Mutating a minibinder against a bacterial GAF domain-containing protein

The target was a GAF domain-containing protein from bacteria, possibly a single domain of a longer chain. Its binding site was a largely helical, mostly nonpolar surface formed by the N-terminal region and a long helical stretch toward the C-terminus. The binder was a 63-residue minibinder with two helices joined by an acidic loop. All structures and binding effects described here were computed, and none was measured.

Target sequence: MKEHEMHYATIIQLTGAISQCKDPEEVAYLTAGGVKNAFKVKGCSIFLIKKGTRELGLTASVGLSDEYLNKGPVAYMQEITEAKDQVPIAIYDVQDDPRIQYPEEAKKEGIASLLGVPIIAGNNVIGALRVYTSEPWEFSIQDITILQAVAQICGMAMDMCRMYKGYKTSIEILKNLKGKAAFVLPDVV

Starting binder sequence: MNFDDDDFSSEELMEILKKLLDELKNIKKEAEKSDDDDEDFPKRVDKTLTGLFQVIIALVRRR

Here is the predicted structure of the unmutated complex.
Amino acid sequence: MKEHEMHYATIIQLTGAISQCKDPEEVAYLTAGGVKNAFKVKGCSIFLIKKGTRELGLTASVGLSDEYLNKGPVAYMQEITEAKDQVPIAIYDVQDDPRIQYPEEAKKEGIASLLGVPIIAGNNVIGALRVYTSEPWEFSIQDITILQAVAQICGMAMDMCRMYKGYKTSIEILKNLKGKAAFVLPDVV
Amino acid sequence: MNFDDDDFSSEELMEILKKLLDELKNIKKEAEKSDDDDEDFPKRVDKTLTGLFQVIIALVRRR
Repeated sequence: MKEHEMHYATIIQLTGAISQCKDPEEVAYLTAGGVKNAFKVKGCSIFLIKKGTRELGLTASVGLSDEYLNKGPVAYMQEITEAKDQVPIAIYDVQDDPRIQYPEEAKKEGIASLLGVPIIAGNNVIGALRVYTSEPWEFSIQDITILQAVAQICGMAMDMCRMYKGYKTSIEILKNLKGKAAFVLPDVV
Repeated sequence: MNFDDDDFSSEELMEILKKLLDELKNIKKEAEKSDDDDEDFPKRVDKTLTGLFQVIIALVRRR
């Protein structure tokens, strides 16, 4: 299969999932897979900020082992800064950079370099997209810019899916309140 | 639309990317203000996203 054909199929799946307001986790999963395949990297993970904390929750990951991911969900805010410091973090050598939280785990996983970009929806950082390489990698300004755009698309798409899904749930509850089948509160939008 | 050929420089593709990102942001902003009964919303999102990813693929090919 040619590389272009594989990327095109991913676009069709991702745009379909977003336009139909599917699950935000599916959007994240398709994004992570698309990034991994397009940039030919070892893996890609998408995290969302846990509300009211400085912790990241893993939303989707492709190309990383369960052993590593089970050590990775406790992420600190190294690549997520104050609003005015929303900048990518490029780490050429995860074994020699004090910003890396889990260098031993990264070594076991075979991770050499890492690029983290913020996921922005509107004016807010809502998460992070991390790209992992198995060989030392100097991320170009163009690569970083493209990945920032992908992260922005992903963030806006997930936000739109949550907003639309919450709206549908609220309408469904209002319809059911006229009957006797009142139940489960919807997700807060 | 096909951004794979040599009709577009990397600089032109980057500018198109920025414009499409702004368009997607505007679609989202409009959705936040409306009742979400816009039947054109899925079509506008789909068209804008298709263009965005086509430009992204072209840029990735050129590094």

Each variant was made from the running best and compared with it. Mutations always refer to the binder.

1. Leu17His replaced a first-helix leucine that rested against target Ala149. The variant was expected to be a weaker binder, and the starting design stayed the running best. No reliable binding pose emerged, so the histidine's contacts were unknown. Alanine offers only a methyl group, and a polar ring placed against it would probably lose water without gaining a hydrogen-bond partner.

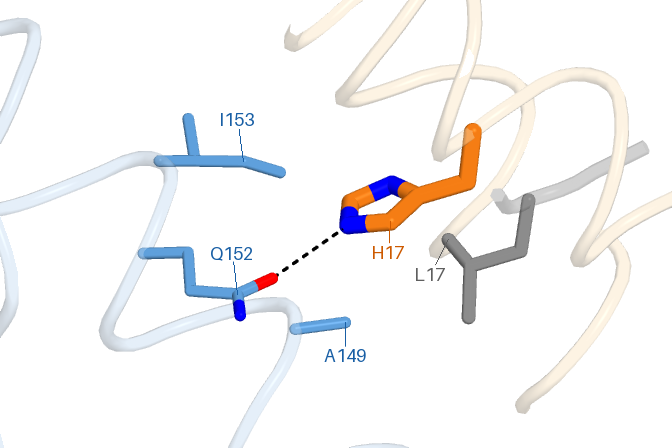
Leu17His near target Ala149, Gln152 and Ile153, with the old side chain in gray, the new one in orange and target residues in blue, as in all the close-ups. Throughout, dashed lines are the polar contacts of just the one model drawn; some don't hold up in repeat predictions, and the text doesn't count them.

2. Leu21Lys and Phe53Ala changed one residue in each helix. Leu21 had touched target Ala149 and Ile153, while Phe53 had lain against target Ile11, Leu14 and Ile153. The prediction was for a much weaker binder, and the pair was dropped. The complex could not be modelled with confidence. A charge on a nonpolar surface and the removal of a large ring were both plausible causes, and their effects could not be separated.

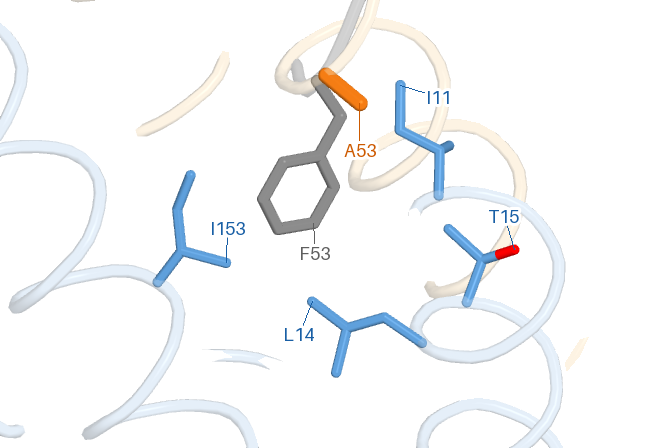
Phe53Ala, overlaid on the earlier design's pose, with target Ile11, Leu14, Thr15 and Ile153.

3. Asp36Leu altered a loop residue that only grazed target Tyr167, and Leu49Arg altered a second-helix residue packed against target Thr15 and Ile18. This variant was expected to be a far weaker binder and was set aside. Its placement on the target was uncertain. Arginine was the likelier culprit, since it put a long, charged side chain into nonpolar packing, but neither mutation was tried alone.

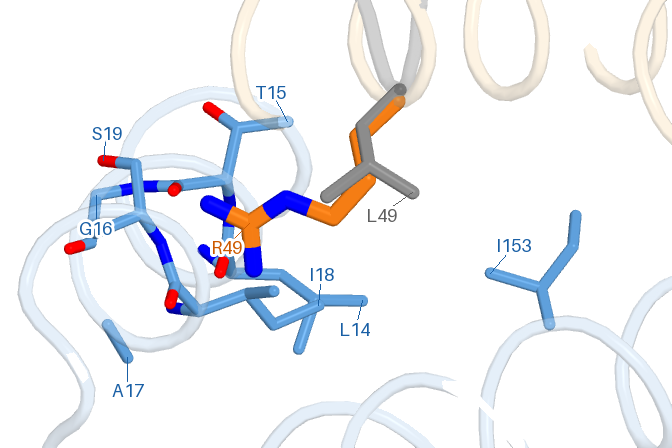
Leu49Arg, overlaid on the earlier design's pose, with target residues including Thr15, Ile18 and Ile153.

4. Glu32Asp was combined with Leu59Gly. Glu32, in the first helix, had touched target Met163 and sat near the like charge of target Asp159; Leu59, late in the second helix, had covered target Ile146. A much weaker binder was expected, so neither mutation was kept. There was no dependable pose to inspect. Glycine removes the side chain altogether and aspartate is a poorer helix former than glutamate, so the pair may have cost both packing and helix stability.

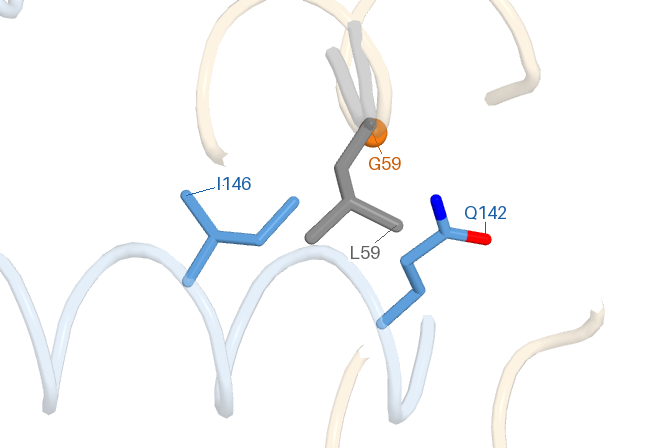
Leu59Gly beside target Gln142 and Ile146.

5. Lys25Gln removed the charge from a first-helix residue lying against target Met156. The variant was expected to bind about as well as the starting design, which remained the running best. Glutamine touched the same methionine. The contact probably relied on the carbon stem that both side chains share, with little need for a positive tip.

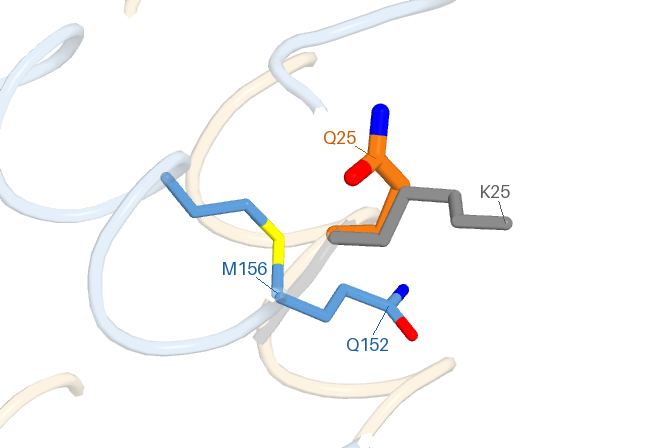
Lys25Gln with target Gln152 and Met156.

6. Met14Phe and Val45Phe put an aromatic ring on each helix. Met14 had contacted target Thr145, whereas Val45 had scarcely reached target Ile18 and Ser19. The result was expected to be a stronger binder and became the running best, carrying both mutations forward. Phe14 spread over target Gln142, Thr145 and Ile146, and Phe45 bridged target Ile18 and Met160. Binder Leu24 lost its contact with target Met160, as did binder Ile57 with target His7. The rings likely covered surface that the smaller residues had left open, though the share due to each was unknown.

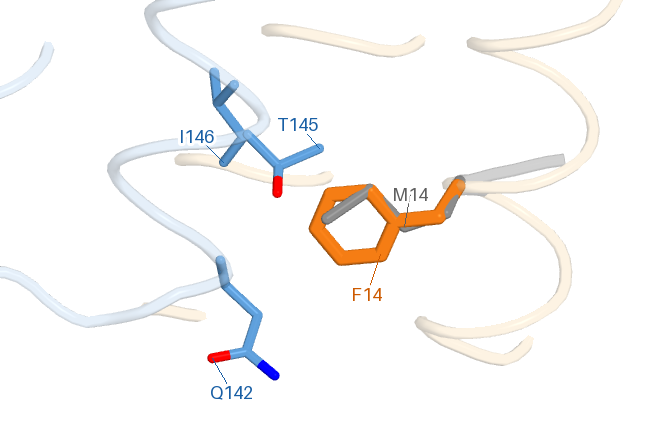
Met14Phe with target Gln142, Thr145 and Ile146.

7. Arg63Tyr changed the binder's last residue, which had packed against target Phe39 and Asp143 and formed a salt bridge with the latter. On its own, this mutation was expected to give a far weaker binder, and Arg63 was retained. The model settled on no trustworthy pose. Tyrosine can pack against a ring but cannot supply a positive charge, suggesting that the salt bridge helped anchor this end of the binder.

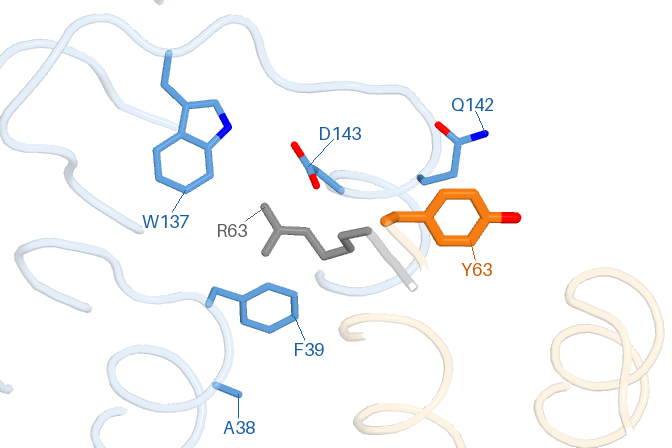
Arg63Tyr with target Ala38, Phe39, Trp137, Gln142 and Asp143.

8. Asp46Glu lengthened a second-helix residue that hydrogen-bonded to target Ser19, and Arg63Met replaced the arginine paired with target Asp143. The variant was predicted to be a much weaker binder and was not kept. Glu46 touched target Thr15 and Ser19 without the hydrogen bond, and Met63 touched target Asp143 and Ile146 without the salt bridge. Binder Ile57 regained target His7. Plain packing apparently did not make up for the two polar interactions. This agreed with variant 7, although Asp46Glu may have contributed too.

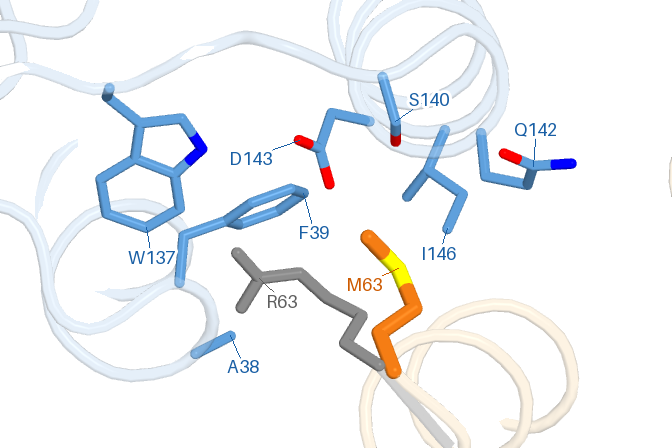
Arg63Met with target residues including Phe39, Asp143 and Ile146.

9. Pro42Phe replaced a proline early in the second helix that made no consistent target contact in the running best. The variant was expected to be a stronger binder, and it took over as the running best. Phe42 reached target Cys21, Met160 and Tyr164. Nearby, binder Phe45 added target Met156 and Ala157, while binder Phe41 let go of target Met160. Binder Asp4 also gained a hydrogen bond to target Tyr8. The ring probably filled an unused hydrophobic patch, and removing proline may have helped the helix sit more closely.

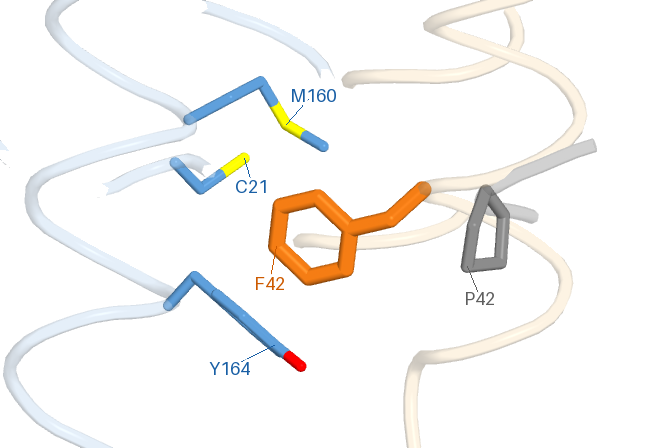
Pro42Phe with target Cys21, Met160 and Tyr164.

10. Arg61Lys changed a residue near the end of the second helix that both touched and hydrogen-bonded to target His4. Essentially no change in binding was expected, and the running best kept its arginine. Lysine still touched the histidine but made no hydrogen bond. The bond from binder Asp4 to target Tyr8 and the contact of binder Phe45 with target Ile18 also disappeared. Those two peripheral hydrogen bonds seemed to matter little.

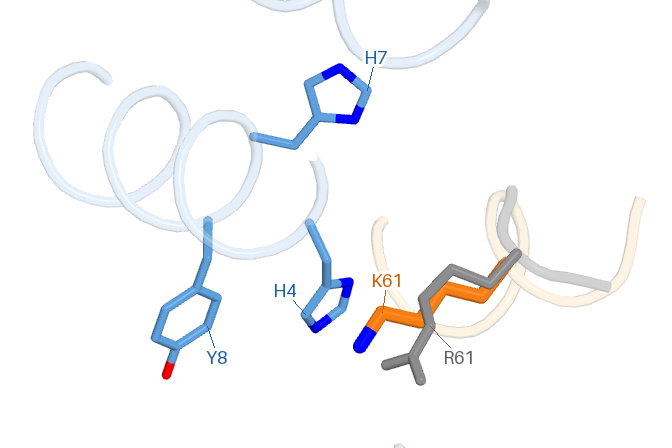
Arg61Lys with target His4, His7 and Tyr8.

11. Leu52Gln and Gln54Met both lay in the middle of the second helix. Leu52 had packed against target Ile153, and Gln54 had only brushed target Ile11. Together they were expected to make a far weaker binder, and both were discarded. No convincing pose was obtained. A polar amide facing the isoleucine, or pointing between the binder's own helices, may have been poorly tolerated, but an effect of the methionine could not be excluded.

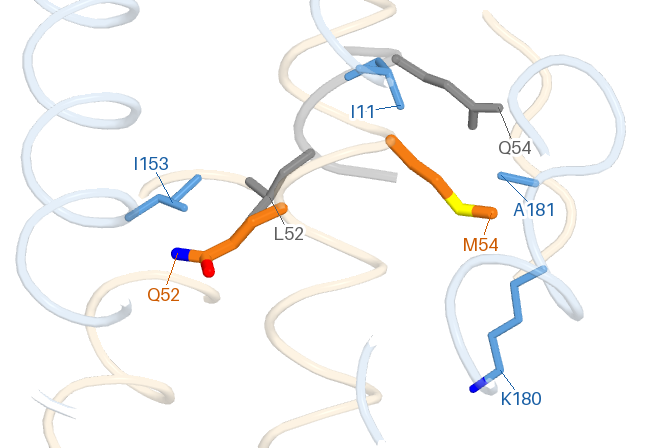
Leu52Gln and Gln54Met with target Ile11, Ile153, Lys180 and Ala181.

12. Lys28Arg and Lys29Asp changed neighbours in the first helix. Lys28 had lain across target Met156, Asp159 and Met160, forming a salt bridge with the aspartate; Lys29 had no lasting target contact. A stronger binder was expected, and the pair entered the running best. Arg28 kept all the lysine's interactions and added target Gly122, which Asp29 barely reached. Binder Glu32 no longer sat close to the like-charged target Asp159. Binder Leu24 gained target Ile153 and binder Glu39 gained target Tyr164, while binder Leu49 lost target Ile18. Arginine's broader head and the reduced repulsion may both have helped, but neither mutation was isolated.

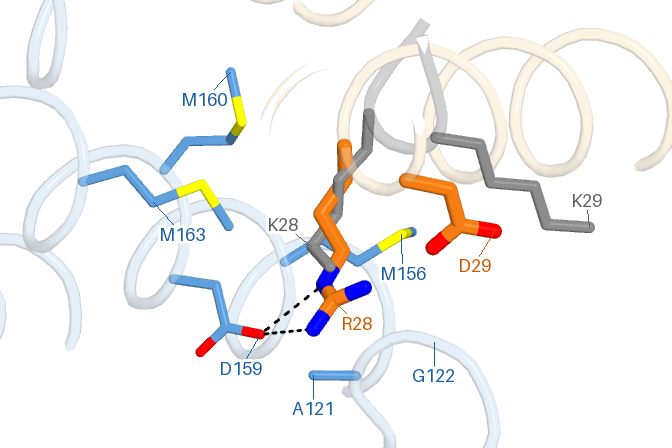
Lys28Arg and Lys29Asp with target residues including Gly122, Met156, Asp159 and Met160.

13. Arg28Thr was paired with Phe42Arg. Arg28 had held the salt bridge to target Asp159 and touched target Gly122, Met156 and Met160; Phe42 by then lay against target Met160, Met163 and Tyr164. The variant was expected to be a much weaker binder, leaving the running best unchanged. Thr28 reached only target Met160. Arg42 hydrogen-bonded to the backbone of target Ser19 but gave up the ring's packing. The new bond was probably poor compensation for losing both a salt bridge and hydrophobic cover.

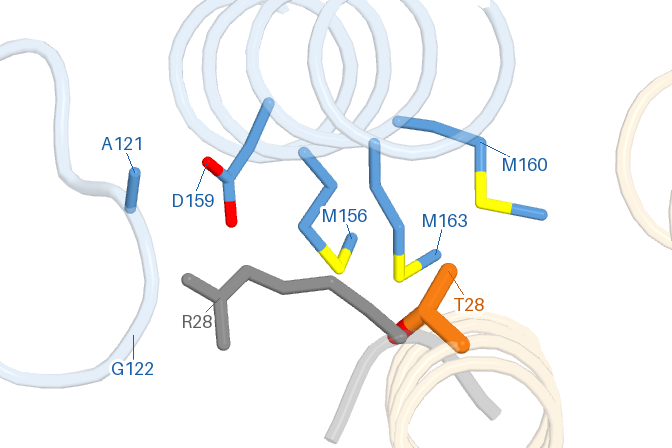
Arg28Thr with target residues including Gly122, Met156, Asp159 and Met160.

14. Phe42Val shrank the side chain on target Met160, Met163 and Tyr164, while Leu59Phe enlarged the one on target Ile146. The expectation was a far weaker binder, and neither mutation was carried forward. Val42 only skimmed target Ser19 and Met160, and Phe59 found no partner beyond the same isoleucine. Binder Phe14 lost target Ile146, perhaps crowded by the new ring. Taken with variants 9 and 13, this suggested that position 42 needed size as well as hydrophobicity, though Leu59Phe may have added to the loss.

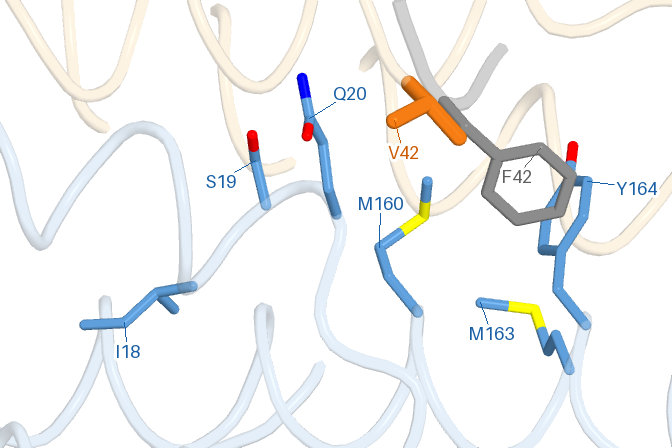
Phe42Val with target residues including Ser19, Met160, Met163 and Tyr164.

15. Leu52Ala and Phe53Trp shrank one second-helix residue and enlarged the next. Leu52 had contacted target Ile153, and Phe53 had contacted target Ile11, Leu14 and Ile153. This variant was expected to be a stronger binder and became the running best. Ala52 hardly touched the target, while Trp53 left target Ile11 and spanned target Leu14, Thr15, Val150 and Ile153. Binder Leu21 gained target Gln152 and binder Thr50 gained target Thr15, although binder Leu24, Lys25 and Glu32 each lost a contact. Alanine may have made room for the larger ring while staying nonpolar, unlike the glutamine of variant 11. The benefit could be assigned only to the pair.

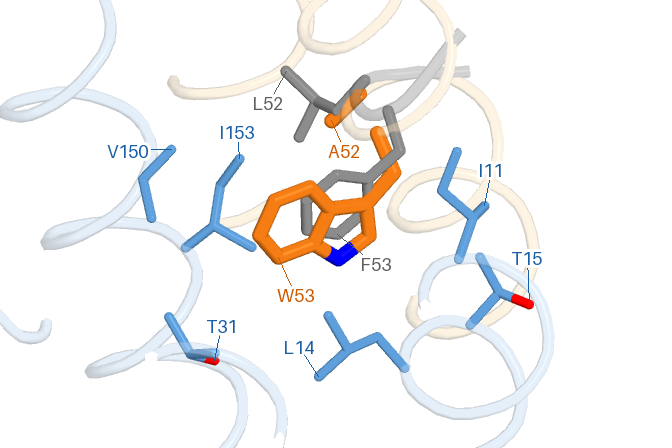
Leu52Ala and Phe53Trp with target residues including Leu14, Thr15, Val150 and Ile153.

The overall best design was variant 15, carrying Met14Phe, Lys28Arg, Lys29Asp, Pro42Phe, Val45Phe, Leu52Ala and Phe53Trp. Its interface was modelled with confidence, and it was expected to be a far stronger binder than the starting design.

Final binder sequence: MNFDDDDFSSEELFEILKKLLDELKNIRDEAEKSDDDDEDFFKRFDKTLTGAWQVIIALVRRR

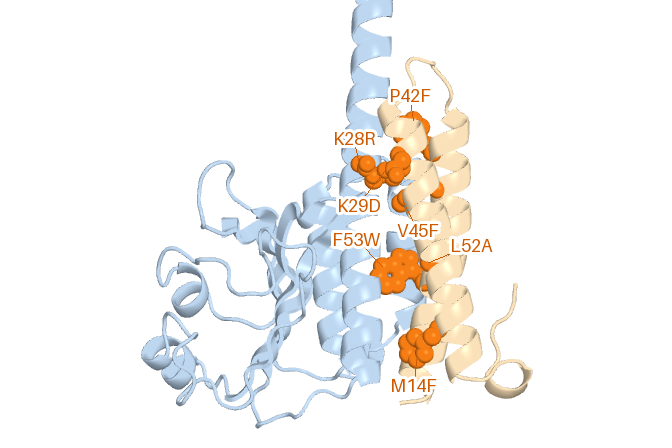
The whole final complex, with the target in pale blue, the binder in pale orange and the side chains that differ from the start as orange spheres.

For this target, the predictions favored broad hydrophobic coverage, with aromatic rings where there was open surface. Binder Phe42 and Phe45 covered the patch around target Ile18 and Met160, Trp53 (beside a small Ala52) lay between target Leu14 and Ile153, and Phe14 sat over target Thr145 and Ile146. Only the gain from Phe42 was shown by a single mutation. Binder Leu17, Leu21, Ile56, Leu59 and Val60 supplied aliphatic packing along target Ile146, Ala149, Val150, Ile153 and Phe39.

The predictions also favored positive side chains opposite two target aspartates, with binder Arg28 at Asp159 and binder Arg63 at Asp143. The short binder Asp46 kept its hydrogen bond to target Ser19, while binder positions 25 and 61 tolerated conservative changes. The changes to avoid were histidine at binder position 17 and an uncharged residue at 63. On the less direct evidence of paired mutations, the predictions also disfavored polar or charged residues at 21, 42, 49 and 52, short side chains at 28, 42 and 53, and glycine or phenylalanine at 59.